Editing a minibinder against an Actinomyces DUF5655 domain-containing protein

Target sequence: MTALLHHKVYGYGARSCRCGGYWKNAVDNRGRPYLTKEMSELRARNISEDEWQMLLAEVQQLLRDAEAGRLNYDNSYTKGVVCKAQSAHDVLEARLELTVNLDGEQRHLRLYFTEPDDEDRLLLSLSFRHKRGGKRGLEEQDEHIAEAQRRFESWAQTP

Starting design, a 71-residue minibinder: PRRRGGRRIVSPEEIEELLEAARRLFEAKVGRPASEEMLAIMRDYGEKAADELDPEEAVEDALLAGLLSYR

Structure prediction before any mutation:
């Protein structure tokens, strides 16, 4: 009762930014988690070892902070870590501070996740993506958000 | 070395070698023994990765799963 009421009263990000939760990962059709697969794909793109260690540390800390409800929700899309993706029904976005350099371009990093209503305190990772800055990055982000939403819908339909 | 993109049946012995390598790396990185729950997570991810990846890559994938999951 209290957890369900909390979610409806506080809206998006109630778990990651307030009451906490526990993570599970959406998986592809072969059972591999998208989060780890996509992080490994980024590593294979020849980011430096220093970048990799900083990335790993930041993702670890982000996941722990969400479980403790310590993330900050960004109502203005400028100051917080977590915001609701406007183009999708269920997708939340967490922004990493770290950027990485791929092929001479700076890439911004995003964890897409959701807080499914029907499982108490669940935090469900959906994807880990990188995007360019500026207008090209906005197009990439729309595609990433759409895929994250589709992954959640697939996950929700699987027993 | 194995052919890229090929699928194969990974023997139980190969899986145990993969897990032992991942466990050692995990414990070296984290500074403490991996719990039974953590080893189960790493086994599950490593078995799936081994169907598609070279053994060294599968070890790294299993290790990443553990590092992102431990508390």
């Amino acid at each position: 009762m209290t957890a369900l009421l909390h979610h409806k009263v506080y809206g998006y990000g109630a778990r990651s930014c307030r009451c906490g939760g526990y993570w599970k990962n959406a998986v592809d059709n072969r059972g591999r988690p998208y989060l780890t697969k996509e992080m490994s794909e980024l590593r294979a793109r020849n980011i430096s070892e220093d970048e990799w260690q900083m990335l790993l540390a930041e993702v670890q800390q982000l996941l722990r902070d969400a479980e403790a409800g310590r993330l900050n929700y960004d109502n203005s899309y400028t100051k917080g870590v977590v915001c609701k993706a406007q183009s999708a029904h269920d997708v939340l976005e967490a922004r990493l501070e770290l950027t990485v350099n791929l092929d001479g371009e700076q890439r911004h990093l995003r964890l897409y996740f959701t807080e499914p209503d029907d499982e108490d305190r669940l935090l469900l990772s959906l994807s880990f993506r990188h995007k360019r800055g500026g207008k090209r990055g906005l197009e990439e982000q729309d595609e990433h958000i759409a895929e994250a939403q589709r992954r959640f819908e697939s996950w929700a339909q699987t027993p | 070395p194995r052919r890229r993109g090929g699928r194969r049946i990974v023997s139980p012995e190969e899986i145990e070698e993969l897990l032992e390598a991942a466990r050692r790396l995990f414990e070296a990185k984290v500074g403490r023994p991996a719990s039974e729950e953590m080893l189960a997570i790493m086994r599950d991810y490593g078995e799936k990765a081994a169907d598609e990846l070279d053994p060294e890559e599968a070890v790294e994938d299993a290790l990443l799963a553990g590092l992102l999951s431990y508390r």

The site on the target combines a loop carrying R30, G31, R32 and P33 with a helical surface, where hydrophobic L35, M39, W52, L56, V59 and L63 lie among polar and charged residues. The binder's second helix meets the loop. Its third helix lays leucines on the helical surface, with salt bridges from binder E60 to target R43 and from binder R71 to target E67. All structures and binding outcomes here are computational estimates, and none has been measured.

The first mutant is R7Y+S11T, both in the binder's N-terminal loop. R7 sits near a like charge, target R30, while S11 has no steady target contact. The pair is predicted to boost binding and becomes the working design. Y7 packs against and hydrogen bonds to R30, T11 stays off the target, and binder Y70 loses a hydrogen bond to target R64. Relief of charge repulsion may help, but the two edits are not tested separately.

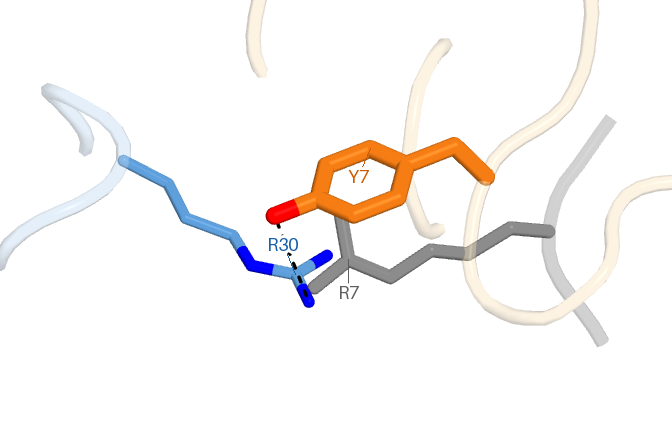
R7Y beside target R30, with the old side chain in gray, the new one in orange and target residues in blue. Here and below, any dashes link polar atoms that lie close in one sampled model; some don't hold up in repeat predictions, and the text doesn't count them.

D61T changes a third-helix aspartate that forms a salt bridge with target R32. The edit is predicted to be strongly deleterious and is dropped. The mutant cannot be placed on the target with confidence. Threonine cannot supply the negative charge, which may matter in this version of the interface, and its branched side chain is less suited to a helix.

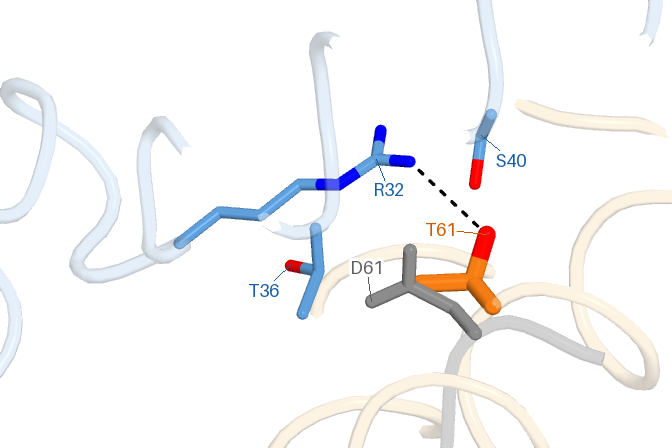
D61T with target R32, T36 and S40.

Further along that helix, L67S replaces a leucine that rests on target L56 and makes a backbone hydrogen bond to target Q60. Predicted binding falls sharply, so L67 stays. No reliable pose emerges. A small polar serine probably gives up both hydrophobic cover and leucine's preference for a helix.

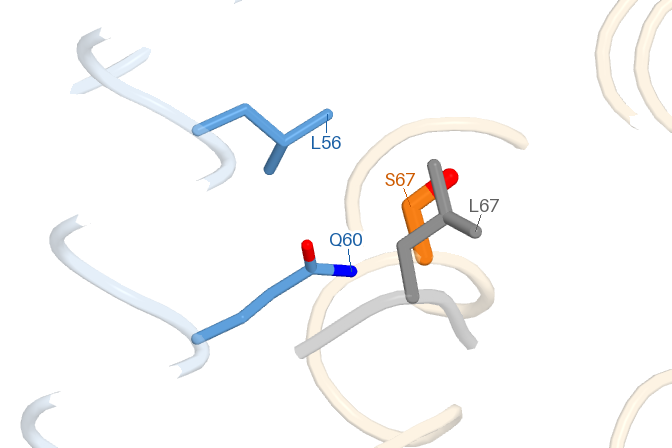
L67S with target L56 and Q60.

L64I+L68R changes two third-helix leucines. L64 packs against target T36, M39 and W52, and L68 against target L35, M39, V59 and L63. The combination is predicted to diminish binding greatly and is discarded. Its position on the target is uncertain. Arginine would bring a charge into a hydrophobic patch and isoleucine would alter the fit beside W52, so either could contribute.

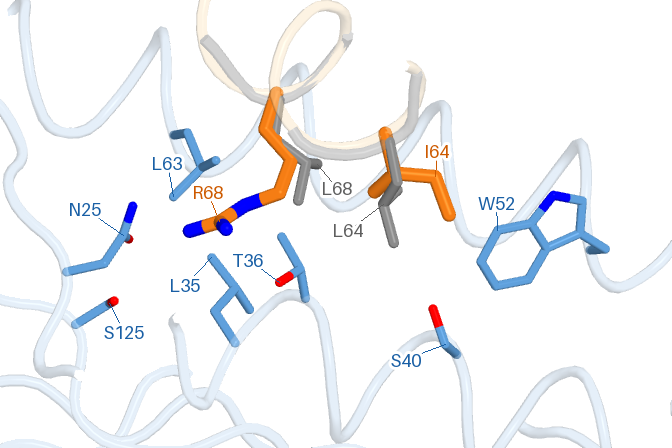
L64I+L68R laid onto the earlier design's pose, with target N25, L35, T36, S40, W52, L63 and S125.

L68I alone changes the leucine on target L35, M39, V59 and L63 to its isomer. This is predicted to be deleterious, and L68 is retained. Again the pose is unreliable. Because size and hydrophobicity are preserved, shape is the likely issue: isoleucine branches next to the backbone and may not reach into the patch as leucine does.

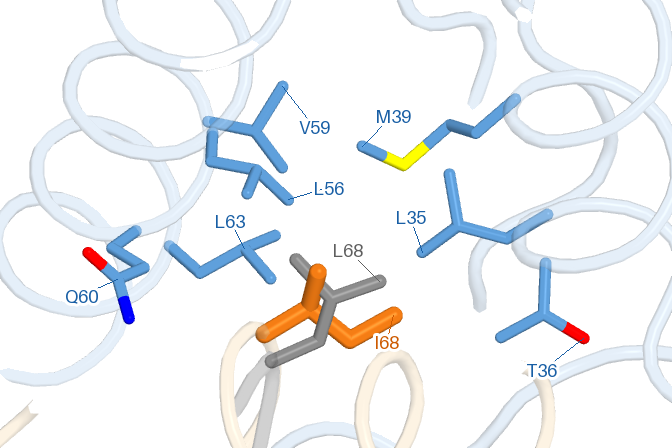
L68I with target L35, T36, M39, L56, V59, Q60 and L63.

L67I makes the same swap at the residue touching target L56 and Q60. A large loss of binding is predicted, and the working design stands. The model settles on no trustworthy pose. Taken with L67S, this suggests that hydrophobicity is not enough here, and that leucine's shape or helix preference matters.

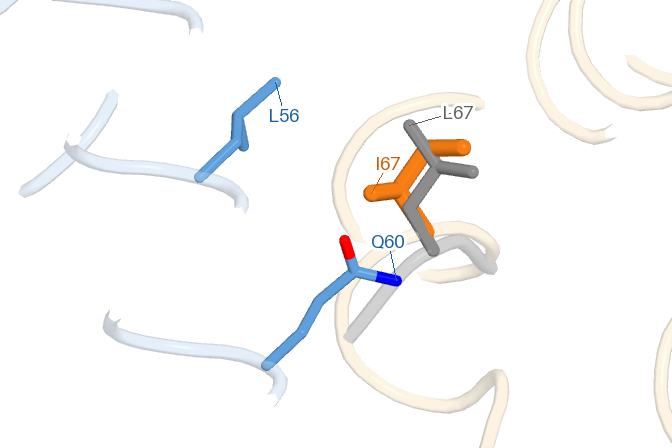
L67I with target L56 and Q60.

L53D edits the loop between the binder's second and third helices, where L53 lies against target R32. It is predicted to diminish binding severely and is not kept. The mutant has no well-defined placement. An acid beside an arginine might seem attractive, but leucine may be covering the arginine's nonpolar stem or supporting the binder's own loop, jobs that aspartate does poorly.

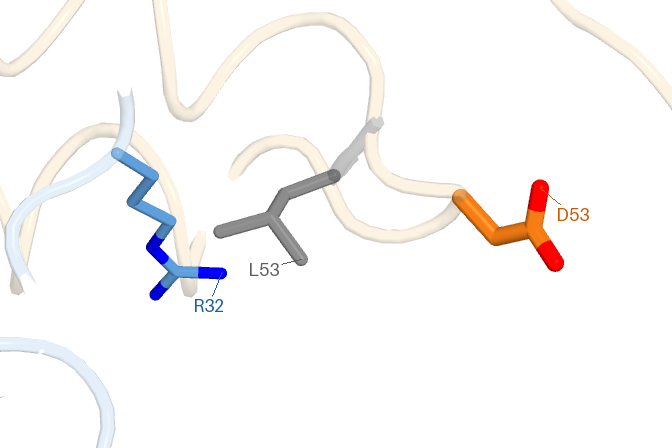
L53D with target R32.

A49S adds a hydroxyl to a second-helix alanine that only grazes target R32. The edit is predicted to be strongly beneficial and joins the working design. S49 itself still makes only marginal contact, but its surroundings shift. Binder Y45 and K48 now pack on R32, and K48 gains a backbone hydrogen bond to target R30. Meanwhile Y45 loses its hydrogen bond to target N25, binder D61 its salt bridge to R32, and binder L68 its contact with target V59. The gain may come from a better seating of the helix against the target loop.

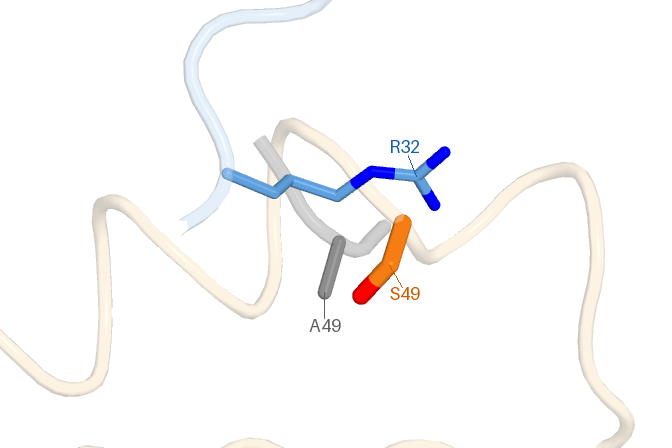
A49S with target R32.

Y45W+E52Q changes two residues of that helix. Y45 packs on target R32, P33 and T36, while E52 lies against target R30 and forms salt bridges with R30 and R32. Binding is predicted to drop steeply, and neither edit is kept. W45 touches the same residues as the tyrosine, but Q52 only brushes the arginines, and binder K48 loses its bond to R30 and its packing on R32. Binder Y7 regains contacts with R30 that had lapsed in the working design. The missing salt bridges are a plausible cause, though the bulkier tryptophan may also contribute.

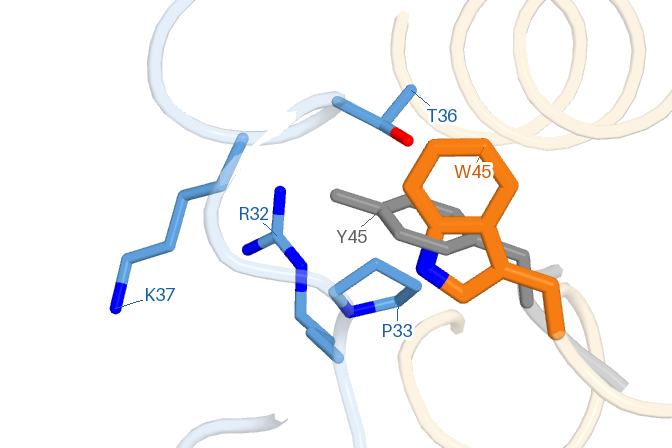
Y45W, from the Y45W+E52Q mutant, with target R32, P33, T36 and K37.

G46L replaces a second-helix glycine that has no steady contact with the target. It is predicted to boost binding and is carried forward. L46 makes no steady contact either, and binder L67 loses its packing on target L56, so the contacts do not explain the gain. Leucine may stiffen the helix or improve packing within the binder.

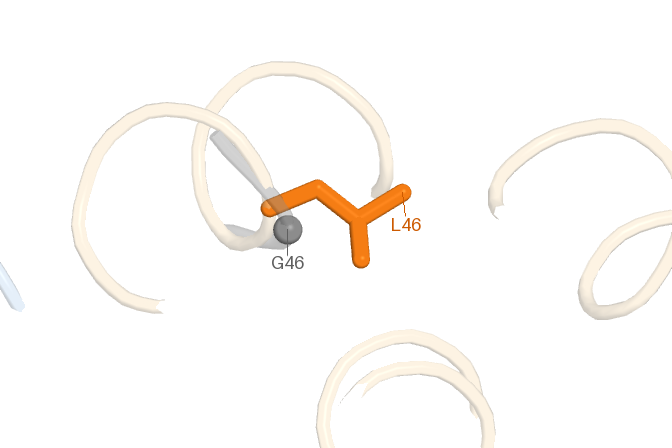
G46L, with no target residue close enough to be drawn.

D61S returns to the third-helix aspartate, which in the current working design hydrogen bonds to target S40. The change is predicted to be neutral, and D61 remains. S61 makes the same bond. With the salt bridge to target R32 already gone, a small polar side chain appears sufficient.

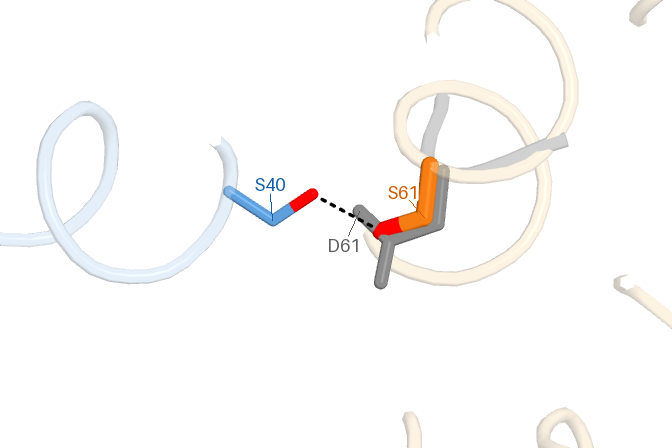
D61S with target S40.

R2K alters an N-terminal loop arginine that sits near the like-charged target R32. Predicted binding is essentially unchanged, and the edit is not adopted. K2 has no steady target contact, suggesting that the close approach of the two arginines costs little.

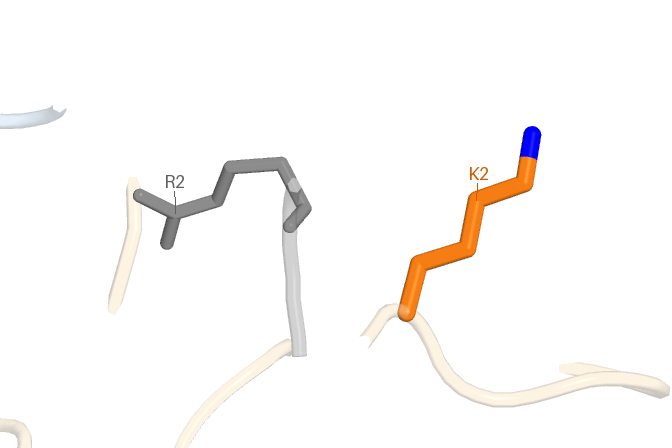
R2K, with the old binder laid onto the new pose and no target residue close enough to be drawn.

R2Y+K48W changes that arginine near target R32 along with second-helix K48, which packs on target G31 and R32 and makes a backbone hydrogen bond to R30. The pair is predicted to be highly deleterious and is set aside. Y2 stays clear of the target. W48 keeps the bond and packs on R30 and R32, but no longer on G31. A rigid ring may follow this loop less well than a flexible lysine, although the effects of the two edits cannot be separated.

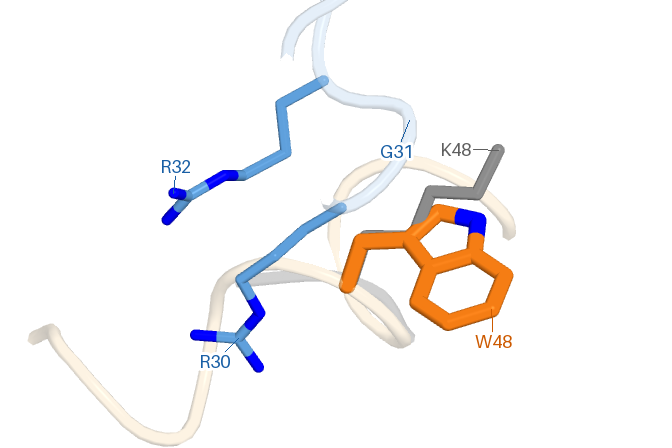
K48W, from the R2Y+K48W mutant, with target R30, G31 and R32.

E52R+R71Y edits two charged binder residues. E52 forms salt bridges with target R30 and R32, and C-terminal R71 packs against and forms a salt bridge with target E67. Together the edits are predicted to diminish binding, so both are dropped. R52 now lies against the like-charged R30. Y71 spreads over target W23, Q60, L63, R64 and E67, with a hydrogen bond to E67 and a backbone one to R64. Binder L67 regains target L56, and binder Y70 adds a backbone bond to Q60. The broader contact apparently cannot offset the lost charge pairing and new repulsion, though Y71 on its own is untested.

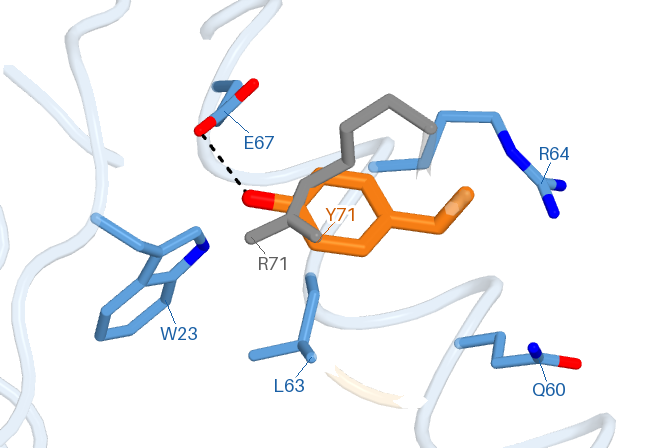
R71Y, from the E52R+R71Y mutant, with target W23, Q60, L63, R64 and E67.

A65P puts proline in the third helix, at an alanine in light contact with target T36. The prediction is for much weaker binding, and A65 stays. P65 does pack on T36, but binder L64 loses target S40, and binder L68 leaves target T36 and M39 while gaining L63. Proline lacks the backbone NH that a helix uses for hydrogen bonding, so it probably distorts the segment holding these leucines.

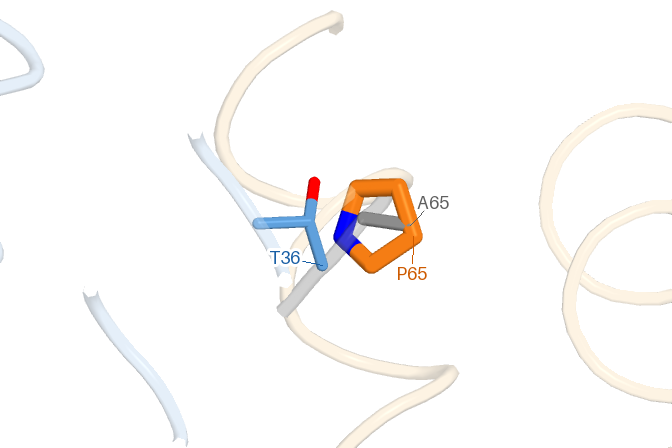
A65P with target T36.

K48D+D61T combines an edit to the lysine that touches target R30, G31 and R32 with one to the aspartate bonded to target S40. It is predicted to be deleterious and is not carried forward. T61 keeps the S40 bond. D48 keeps the backbone bond to R30 and the packing on R32, but loses G31 and forms no salt bridge. Aspartate may be too short here. Threonine could also be responsible, since D61T alone was predicted to diminish binding in an earlier design.

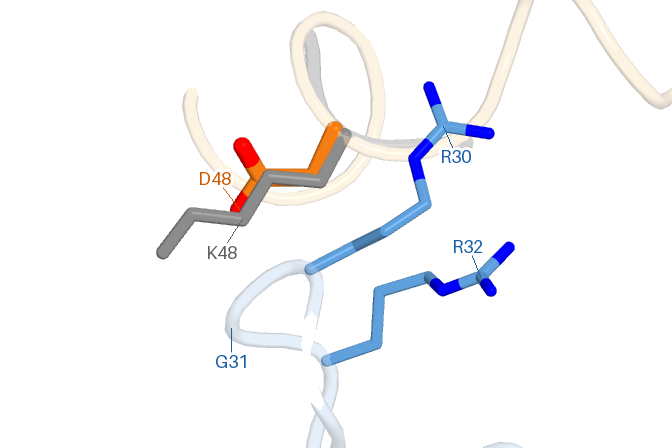
K48D, from the K48D+D61T mutant, with target R30, G31 and R32.

R2E+L64M reverses the binder charge near target R32 and replaces the leucine packed on target T36, M39, S40 and W52. This mutant is predicted to diminish binding substantially and is discarded. E2 finds no steady partner, while M64 keeps T36, M39 and W52 but loses S40. The more flexible methionine may fit less snugly, though the loss cannot be assigned to one edit.

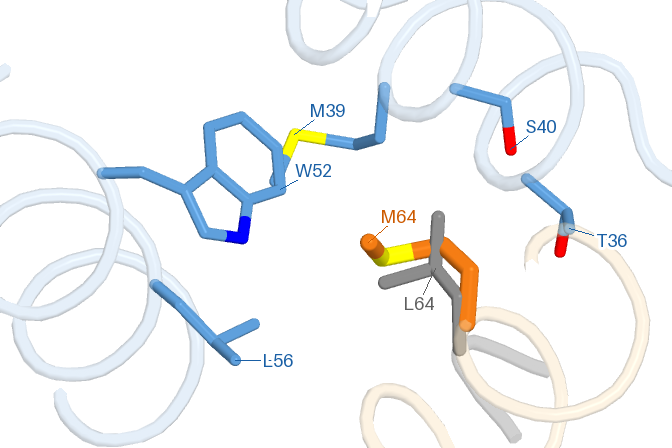
L64M, from the R2E+L64M mutant, with target T36, M39, S40, W52 and L56.

R2Q removes the charge from the binder arginine near target R32. The predicted effect on binding is negligible, and R2 is left in place. Q2 has no steady target contact. Like R2K, this suggests that the position contributes little to the interface.

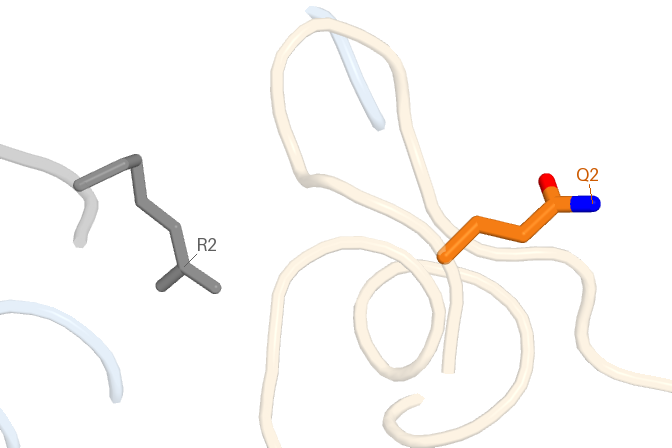
R2Q, with the old binder laid onto the new pose and no target residue close enough to be drawn.

The best design overall carries R7Y+S11T+G46L+A49S. It has a confidently modelled interface and is predicted to bind far better than the start, although none of its four new side chains makes a substantial, steady contact with the target.

Final design: PRRRGGYRIVTPEEIEELLEAARRLFEAKVGRPASEEMLAIMRDYLEKSADELDPEEAVEDALLAGLLSYR

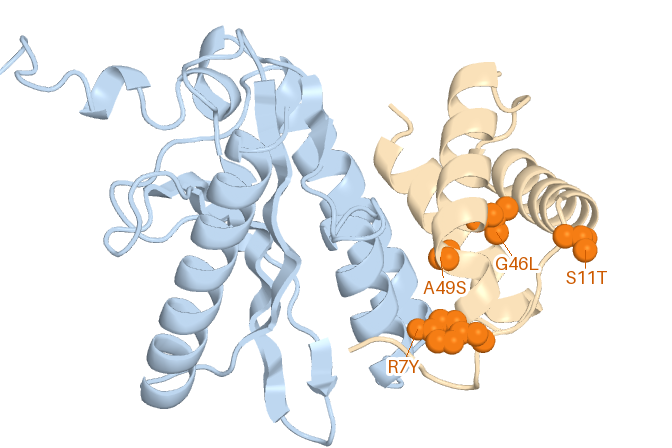
The whole final complex, with the target in pale blue, the binder in pale orange and the side chains that differ from the start as orange spheres.

For this target, the predictions favor an intact third helix with leucines at binder positions 64, 67 and 68. L64 and L68 cover the patch around target L35, T36, M39 and W52, while L67 makes a backbone bond to target Q60. Around them, binder E60 pairs with target R43, binder R71 with target E67, and binder K29 hydrogen bonds to target Q53. Binder position 61 takes aspartate or, in the later designs, serine to bond with target S40.

At the target's arginine loop, the predictions favor acids at binder positions 51 and 52, with D51 pairing with R30 and E52 with both R30 and R32. They also favor keeping binder Y45, K48 and L53, with serine at 49 and leucine at 46 in support. Position 2 tolerates lysine or glutamine. The edits to avoid are isoleucine at 67 or 68, serine at 67, proline at 65, aspartate at 53 and probably threonine at 61. Losing the acid at 52, or changing K48 or L64, also looks unfavorable, though that evidence comes only from paired edits.